Nanobody edits against a dinitrogenase iron-molybdenum cofactor biosynthesis domain

The target is a dinitrogenase iron-molybdenum cofactor biosynthesis domain-containing protein from Bacteroidales.

Target sequence: MIIAISIDKEDNLDQPVSENFGRSQWFCLYNTDTKIVRFIENIAGAAKQNAGIKTINFLLELNVDIVVSGRFGTIATVLLREKNIQIIIPQKTKILSEIINQLKNQKL

Starting nanobody, numbered sequentially: EVQLVESGGGLVQPGRSLTLSCAASGFTLSKYISGWYRQAPGKQRELVAAIYRTFTDYADSVKGRFTISRDNAKNSIYLQMNSLRPEDTALYYCAAVHFLTSEEYWGQGTQVTVSS

In silico complex, binder last:
Amino acid sequence: MIIAISIDKEDNLDQPVSENFGRSQWFCLYNTDTKIVRFIENIAGAAKQNAGIKTINFLLELNVDIVVSGRFGTIATVLLREKNIQIIIPQKTKILSEIINQLKNQKL
Amino acid sequence: EVQLVESGGGLVQPGRSLTLSCAASGFTLSKYISGWYRQAPGKQRELVAAIYRTFTDYADSVKGRFTISRDNAKNSIYLQMNSLRPEDTALYYCAAVHFLTSEEYWGQGTQVTVSS
Repeated sequence: MIIAISIDKEDNLDQPVSENFGRSQWFCLYNTDTKIVRFIENIAGAAKQNAGIKTINFLLELNVDIVVSGRFGTIATVLLREKNIQIIIPQKTKILSEIINQLKNQKL
Repeated sequence: EVQLVESGGGLVQPGRSLTLSCAASGFTLSKYISGWYRQAPGKQRELVAAIYRTFTDYADSVKGRFTISRDNAKNSIYLQMNSLRPEDTALYYCAAVHFLTSEEYWGQGTQVTVSS
């Protein structure tokens, strides 16, 4: 599975998860099969309009199965579910490194 | 031919209300994510309100004051704008975007001016 975590800075494992799914500047991608963590810029997040829709389409092209963000719009939630992308909104652990460790420990 | 035609803009005093209308032709509006955007001079175009099926989203600055609705029989969307403020002054655009293809249709815009 490929898990995308919305974030606002490149390569900083101590940053919080972004509170703005569609306009997050970066994603941290975690591949549960290879255990590889990588950072990818969200070029759709800088779009003049429709950033949320364009970000969803970007994640679809990357074959993302699960997206983690601090907040999702209602329409974005519906669209992600229609494309079989699970959403996770962290409740307690909001720091990127802690979320990655939780995902590794849950055998995702 | 595909068209989106806005109407209902104008000059209003602060605290008053205004209803914008947008009629679509050449395509079925309810099959798209549709909504209202606005652009003030010197600023970027921003989403005001969107509707998809029964779900709606609003900009934080307009929540509780603006309401988007859709009438499928008239192939139209509306924006009810209450408690208008000078910072709501902008050119308001109707738009529709297809989720998967990102195909976009835009109206020409209708001016809303909130001033004494």

Every structure and every effect on binding described here is computed rather than measured.

1. The binder edits are Tyr52→Ile and Phe55→Trp, both in CDR2. Tyr52 lies against target Ile75, Val78 and Leu79 and hydrogen-bonds to Glu82, while Phe55 covers target Thr74 and Val78. Predicted binding is sharply reduced, and the starting design remains the baseline. No reliable pose emerges, so the effect of losing the tyrosine cannot be separated from that of adding a larger ring.

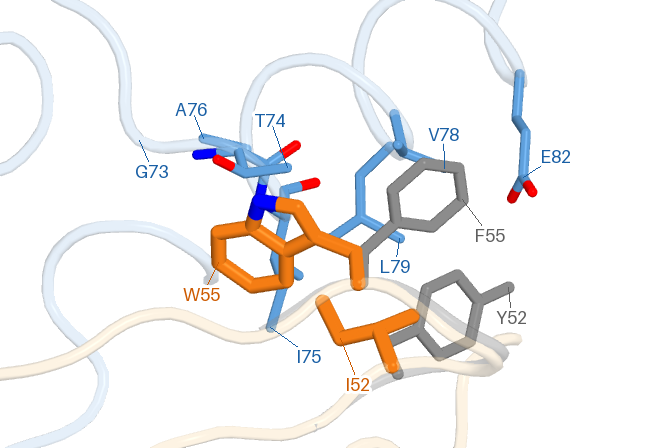
Tyr52→Ile and Phe55→Trp overlaid on the baseline pose, with old side chains gray, new ones orange, and target residues including Ile75, Val78 and Glu82 blue. Each close-up shows one of several predicted models, with close polar atoms joined by dashes; the text goes by what most predictions agree on, which may be fewer bonds.

2. Arg53→Lys changes the CDR2 residue that forms a salt bridge with target Glu82. Predicted binding is essentially unchanged, and the edit is not kept. Lysine makes the same bridge, suggesting that either positive side chain serves.

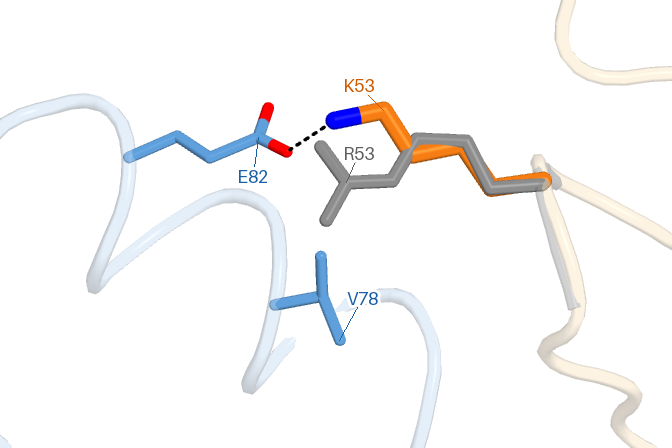
Arg53→Lys beside target Val78 and Glu82.

3. This variant combines Ala50→Ile and Tyr52→Val in CDR2 with Glu104→Val in CDR3. Ala50 grazes target Ile75, Tyr52 rests along that same helix, and Glu104 bonds to target Asn50 and Lys54. It ranks far lower and is dropped. Its pose is uncertain; losing the aromatic ring or the polar bonds could be responsible, but no edit is isolated.

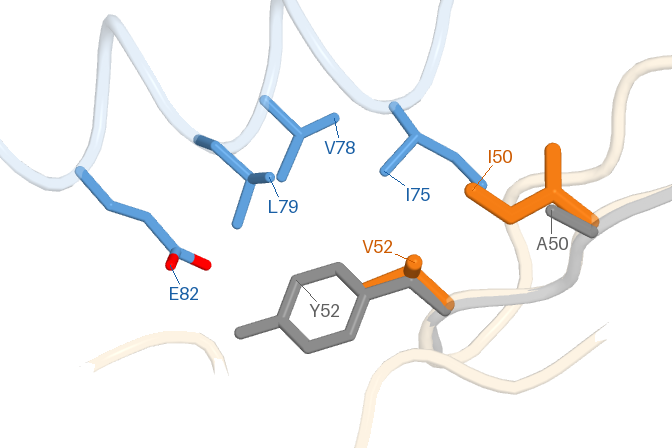
Tyr52→Val and Ala50→Ile overlaid on the baseline pose near target Ile75, Val78, Leu79 and Glu82.

4. Ile33→Met, Thr56→Glu and Ser102→Glu alter one residue in each CDR. Ile33 sits against target Ile53, Ile75 and Leu79, Thr56 brushes target Thr74 and Ile75, and Ser102 hydrogen-bonds to target Asn57. Predicted binding falls steeply, so the baseline stands. Without a dependable pose, crowding by methionine and poorly placed negative charges are only possibilities.

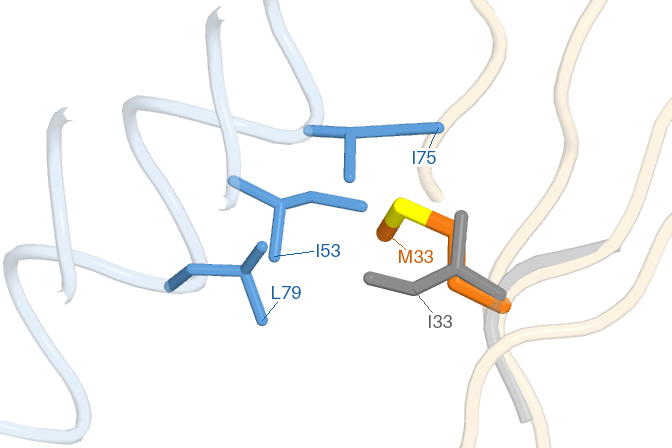
Ile33→Met overlaid on the baseline pose among target Ile53, Ile75 and Leu79.

5. Ile51→Val in CDR2 comes with Phe99→Thr in CDR3. Ile51 hardly reaches target Ile75, whereas Phe99 contacts target Ile56, Leu79 and Lys83 and bonds through its backbone to Asn57. The variant ranks about level and is not adopted. Val51 has no consistent contact, and Thr99 keeps the backbone bond and target Leu79. The pose shifts, bringing binder Leu47 onto target Thr74 and Ile75, which may offset the lost contacts.

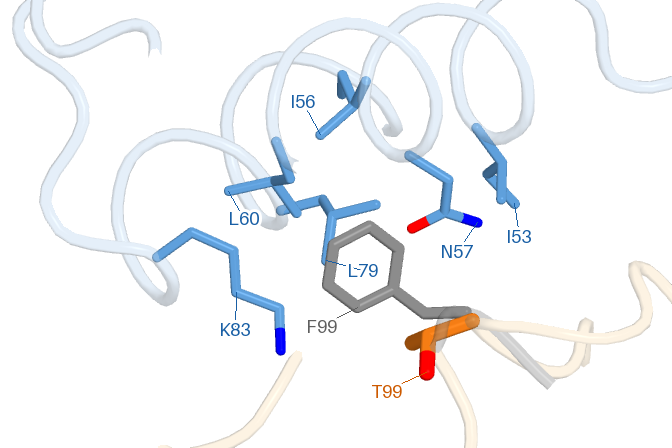
Phe99→Thr with target Ile56, Asn57, Leu79 and Lys83.

6. The edits are Ile33→Val, Tyr52→Leu and Ser102→Met. Ile33 and Tyr52 share target Ile75 and Leu79, and Ser102 bonds to target Asn57. Predicted binding shows little change, and the baseline stays. Val33 retains only target Ile75, Leu52 meets target Leu79 and Glu82, and Met102 lies across target Asn50, Ile53 and Lys54. That new packing may balance the losses, which include binder Glu104's bond to target Asn50.

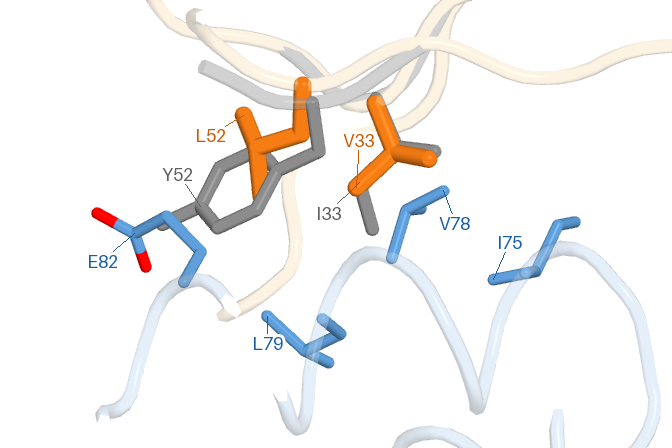
Tyr52→Leu and Ile33→Val near target Ile75, Leu79 and Glu82, with the old binder overlaid on the new pose.

7. Val97→Asn and Phe99→Tyr both fall in CDR3. Val97 touches target Asn50 and Ile53, and Phe99 spans target Ile56, Leu79 and Lys83. The ranking is about the same, and neither edit is kept. Asn97 adds a hydrogen bond to target Asn50, while Tyr99 loses target Ile56 and the backbone bond, so gain and loss perhaps cancel.

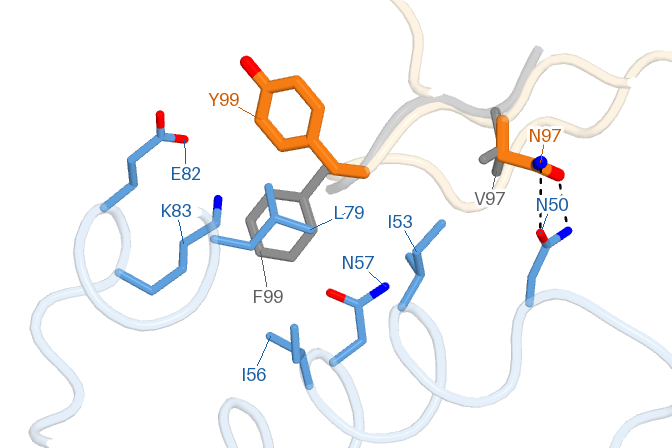
Phe99→Tyr and Val97→Asn with target Asn50, Ile53, Leu79 and Lys83.

8. This variant carries Phe55→Asn, Leu100→Arg and Glu104→Asp. Phe55 covers target Thr74 and Val78, CDR3 Leu100 leans on target Lys83, and Glu104 bonds to target Asn50 and Lys54. Predicted binding holds roughly steady, leaving the baseline in place. Asn55 keeps target Thr74, Arg100 skims target Asn57, and Asp104 keeps the hydrogen bond without the salt bridge. The lost contacts appear dispensable here.

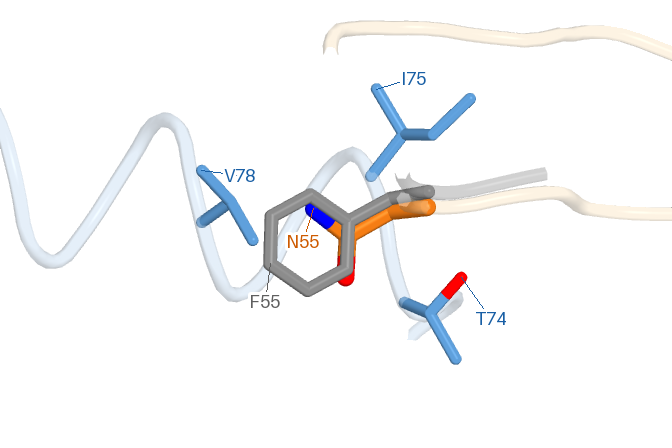
Phe55→Asn beside target Thr74, Ile75 and Val78.

9. Asp57→Tyr in CDR2 is paired with Val97→Gln. Asp57 hydrogen-bonds to the backbone of target Thr74 and Ile75 at the start of a helix, and Val97 touches target Asn50 and Ile53. The pair ranks far lower and is discarded. No trustworthy pose results. Both replacements are larger, so either may crowd the interface.

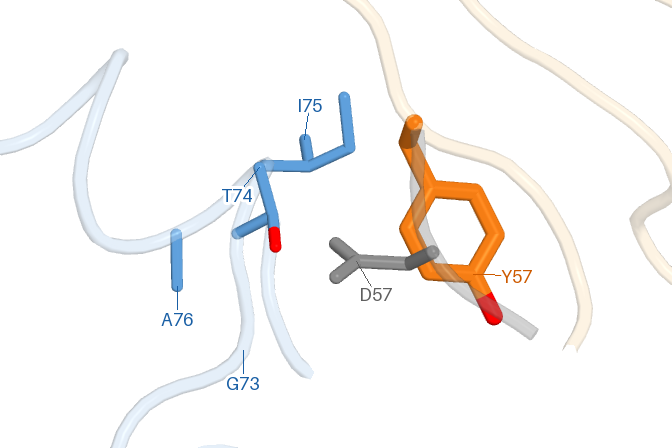
Asp57→Tyr beside target Gly73, Thr74, Ile75 and Ala76.

10. Arg53→Lys, Asp57→Gly and Val97→Ile come together. Arg53 pairs with target Glu82, Asp57 bonds to target Thr74 and Ile75, and Val97 meets target Asn50 and Ile53. Predicted binding is improved, and all three edits enter the baseline. Lys53 keeps the salt bridge, Gly57 makes only glancing contact, and Ile97 rests on target Ile53. The binder shifts, setting framework Leu47 against target Thr74 and Ile75 and its Phe55 against target Arg81, while its Tyr52 leaves target Ile75 and Val78. Since Lys53 alone is neutral, the gain probably involves the other edits, perhaps with glycine making room for the shift.

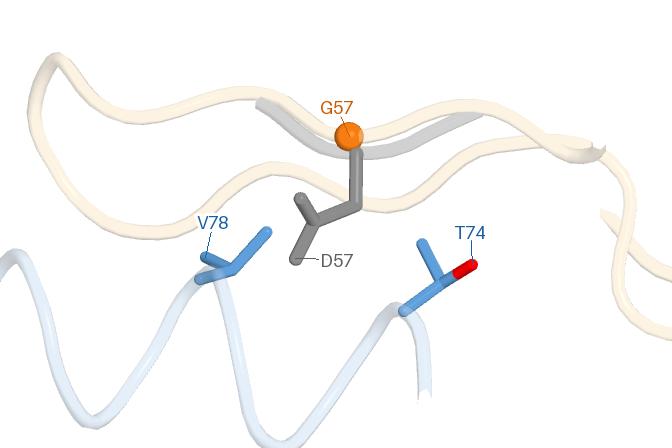
Asp57→Gly near target Thr74 and Val78, with the old binder overlaid on the new pose.

11. The edits are Ala50→Ile and Ser102→Thr. In the shifted baseline, Ala50 just reaches target Thr74, Ile75 and Val78, and Ser102 grazes target Asn50 and Lys54. The variant ranks far higher and becomes the baseline. Ile50 presses on target Ile75 and Val78, Thr102 fits against target Asn50, Ile53 and Lys54, and binder Phe99 gains contacts too. The larger, branched side chains probably fill gaps against both helices, though their separate shares are unknown.

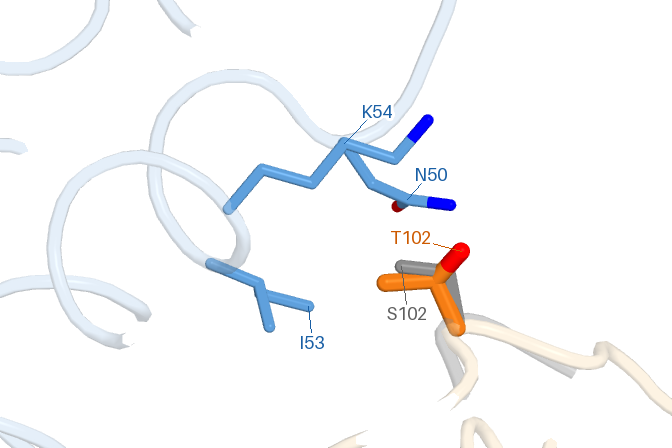
Ser102→Thr with target Asn50, Ile53 and Lys54.

12. Thr56→Ala accompanies Phe99→Leu. Thr56 brushes target Val78, and Phe99 now contacts target Ile53, Ile56, Asn57, Leu60, Leu79 and Lys83. Predicted binding is reduced, and both edits are dropped. Ala56 still brushes target Val78, while Leu99 keeps only target Leu79 and the backbone bond. Lost packing is an incomplete explanation, since the smaller threonine is tolerated in variant 5, and Ala56 may contribute.

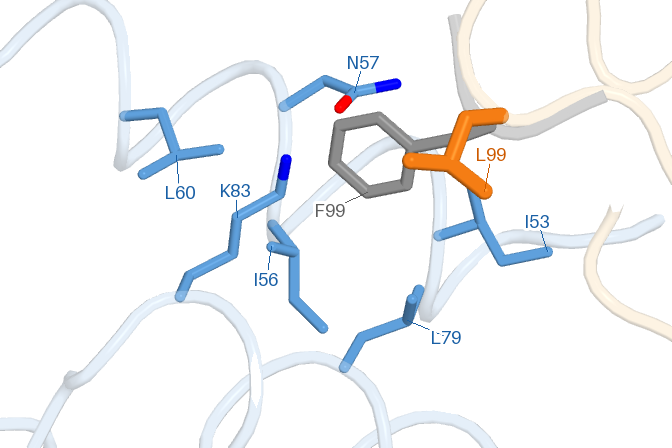
Phe99→Leu among target Ile56, Asn57, Leu60 and Leu79.

13. Ile33→Tyr replaces the CDR1 side chain lying against target Ile53 and Leu79. Predicted binding is greatly reduced, so Ile33 stays. The variant has no reliable pose. A bulky ring with a polar tip probably does not fit this hydrophobic spot, consistent with the earlier variants carrying methionine and valine.

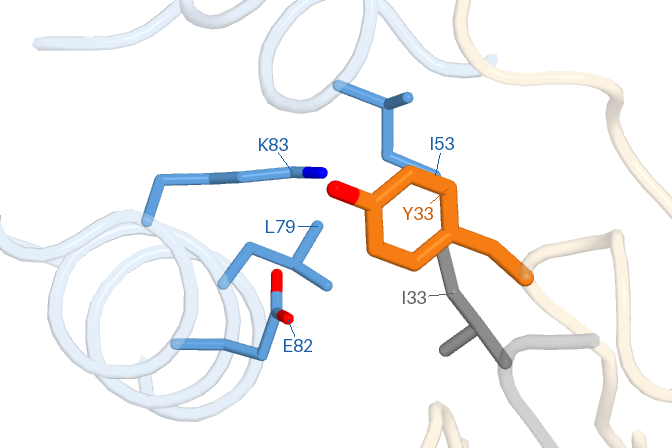
Ile33→Tyr near target Ile53, Leu79, Glu82 and Lys83.

14. Ile97→Leu moves the branch point of a side chain in light contact with target Asn50 and Ile53. It ranks lower and is not kept. Leu97 settles on target Ile53, but binder Ile33 and Thr102 lose that residue, and binder Phe99 loses target Ile56. Leucine's shape may displace its neighbours.

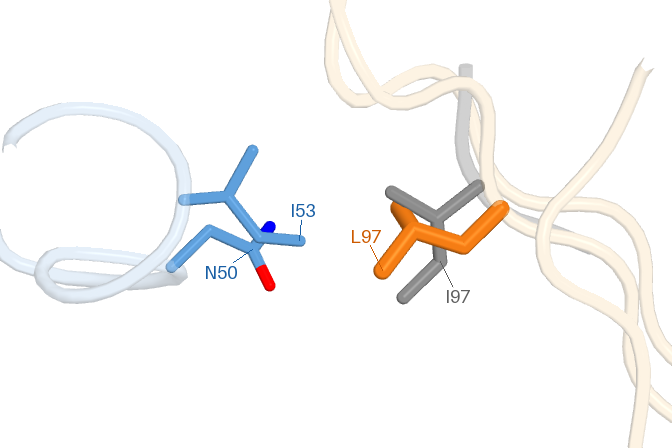
Ile97→Leu beside target Asn50 and Ile53.

15. Glu104→Leu changes a residue that hydrogen-bonds to target Asn50. Predicted binding is reduced, and the baseline keeps glutamate. Leu104 finds no lasting contact, and binder Ile33 and Leu47 lose some packing. A hydrogen-bonding group seems useful here, although variant 6 suggests that other changes can offset losing the bond.

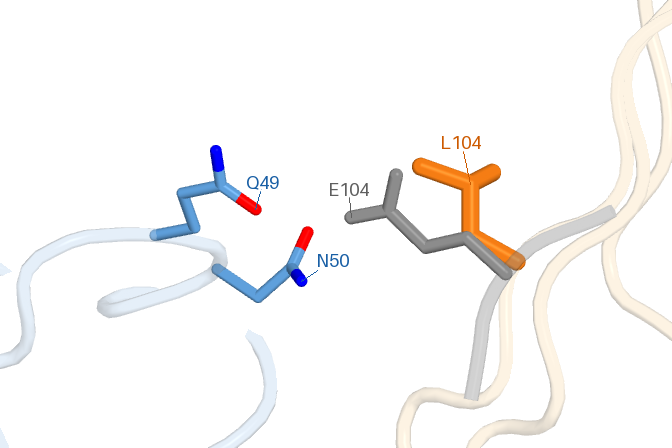
Glu104→Leu beside target Gln49 and Asn50.

16. Phe99→Pro replaces the ring that contacts target Ile53, Ile56, Asn57, Leu60, Leu79 and Lys83. The variant ranks higher and is carried forward. Pro99 keeps only the backbone bond to target Asn57, and binder Ile33 regains target Ile75. Binder Lys53 no longer sits near the like-charged target Lys83, but that also happens in variants 12 and 15. The contacts do not fully explain the gain; proline may stiffen CDR3 in a suitable shape.

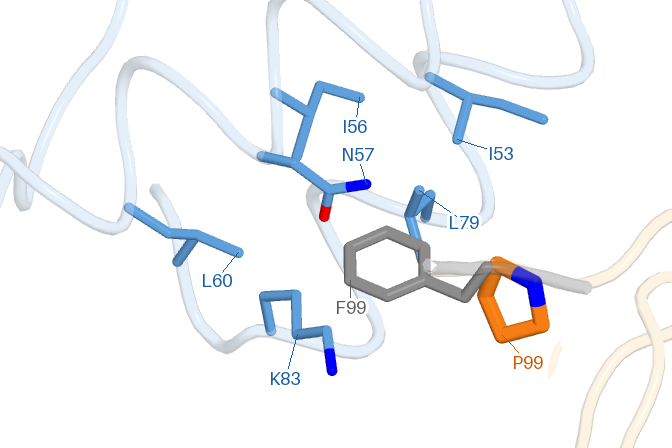
Phe99→Pro among target Ile53, Ile56, Asn57 and Leu79.

Variant 16 is the best design overall, ranking far above the start with a confidently predicted interface. It carries Ala50→Ile, Arg53→Lys, Asp57→Gly, Val97→Ile, Phe99→Pro and Ser102→Thr.

Final sequence: EVQLVESGGGLVQPGRSLTLSCAASGFTLSKYISGWYRQAPGKQRELVAIIYKTFTGYADSVKGRFTISRDNAKNSIYLQMNSLRPEDTALYYCAAIHPLTTEEYWGQGTQVTVSS

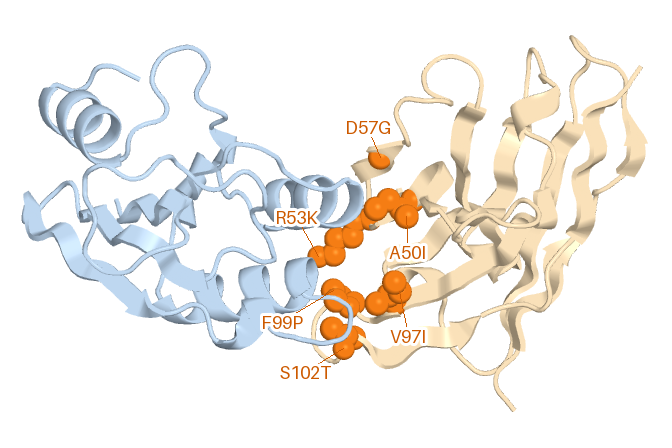
The final complex, with the target pale blue, the binder pale orange and side chains that differ from the start as orange spheres.

The predictions favor a binder that covers the target's two helices with medium-sized side chains. Binder Ile33, Leu47 and Ile50 cover the hydrophobic patch around target Ile53, Ile75 and Val78, while binder Thr102 fills in against target Asn50, Ile53 and Lys54. Binder Tyr52 and Phe55 extend the contact to target Leu79, Arg81 and Glu82. The favored polar links are a positive residue at binder 53 for target Glu82, an acidic one at binder 104 for target Asn50, and a backbone bond from binder 99, preferably proline, to target Asn57. Binder Gly57 and Ile97 are favored as part of a combination.

On the binder, the predictions argue against tyrosine at 33 and leucine at 97 or 104. Isoleucine or valine at 52 and tyrosine at 57 are also suspect, though they appear only alongside other edits.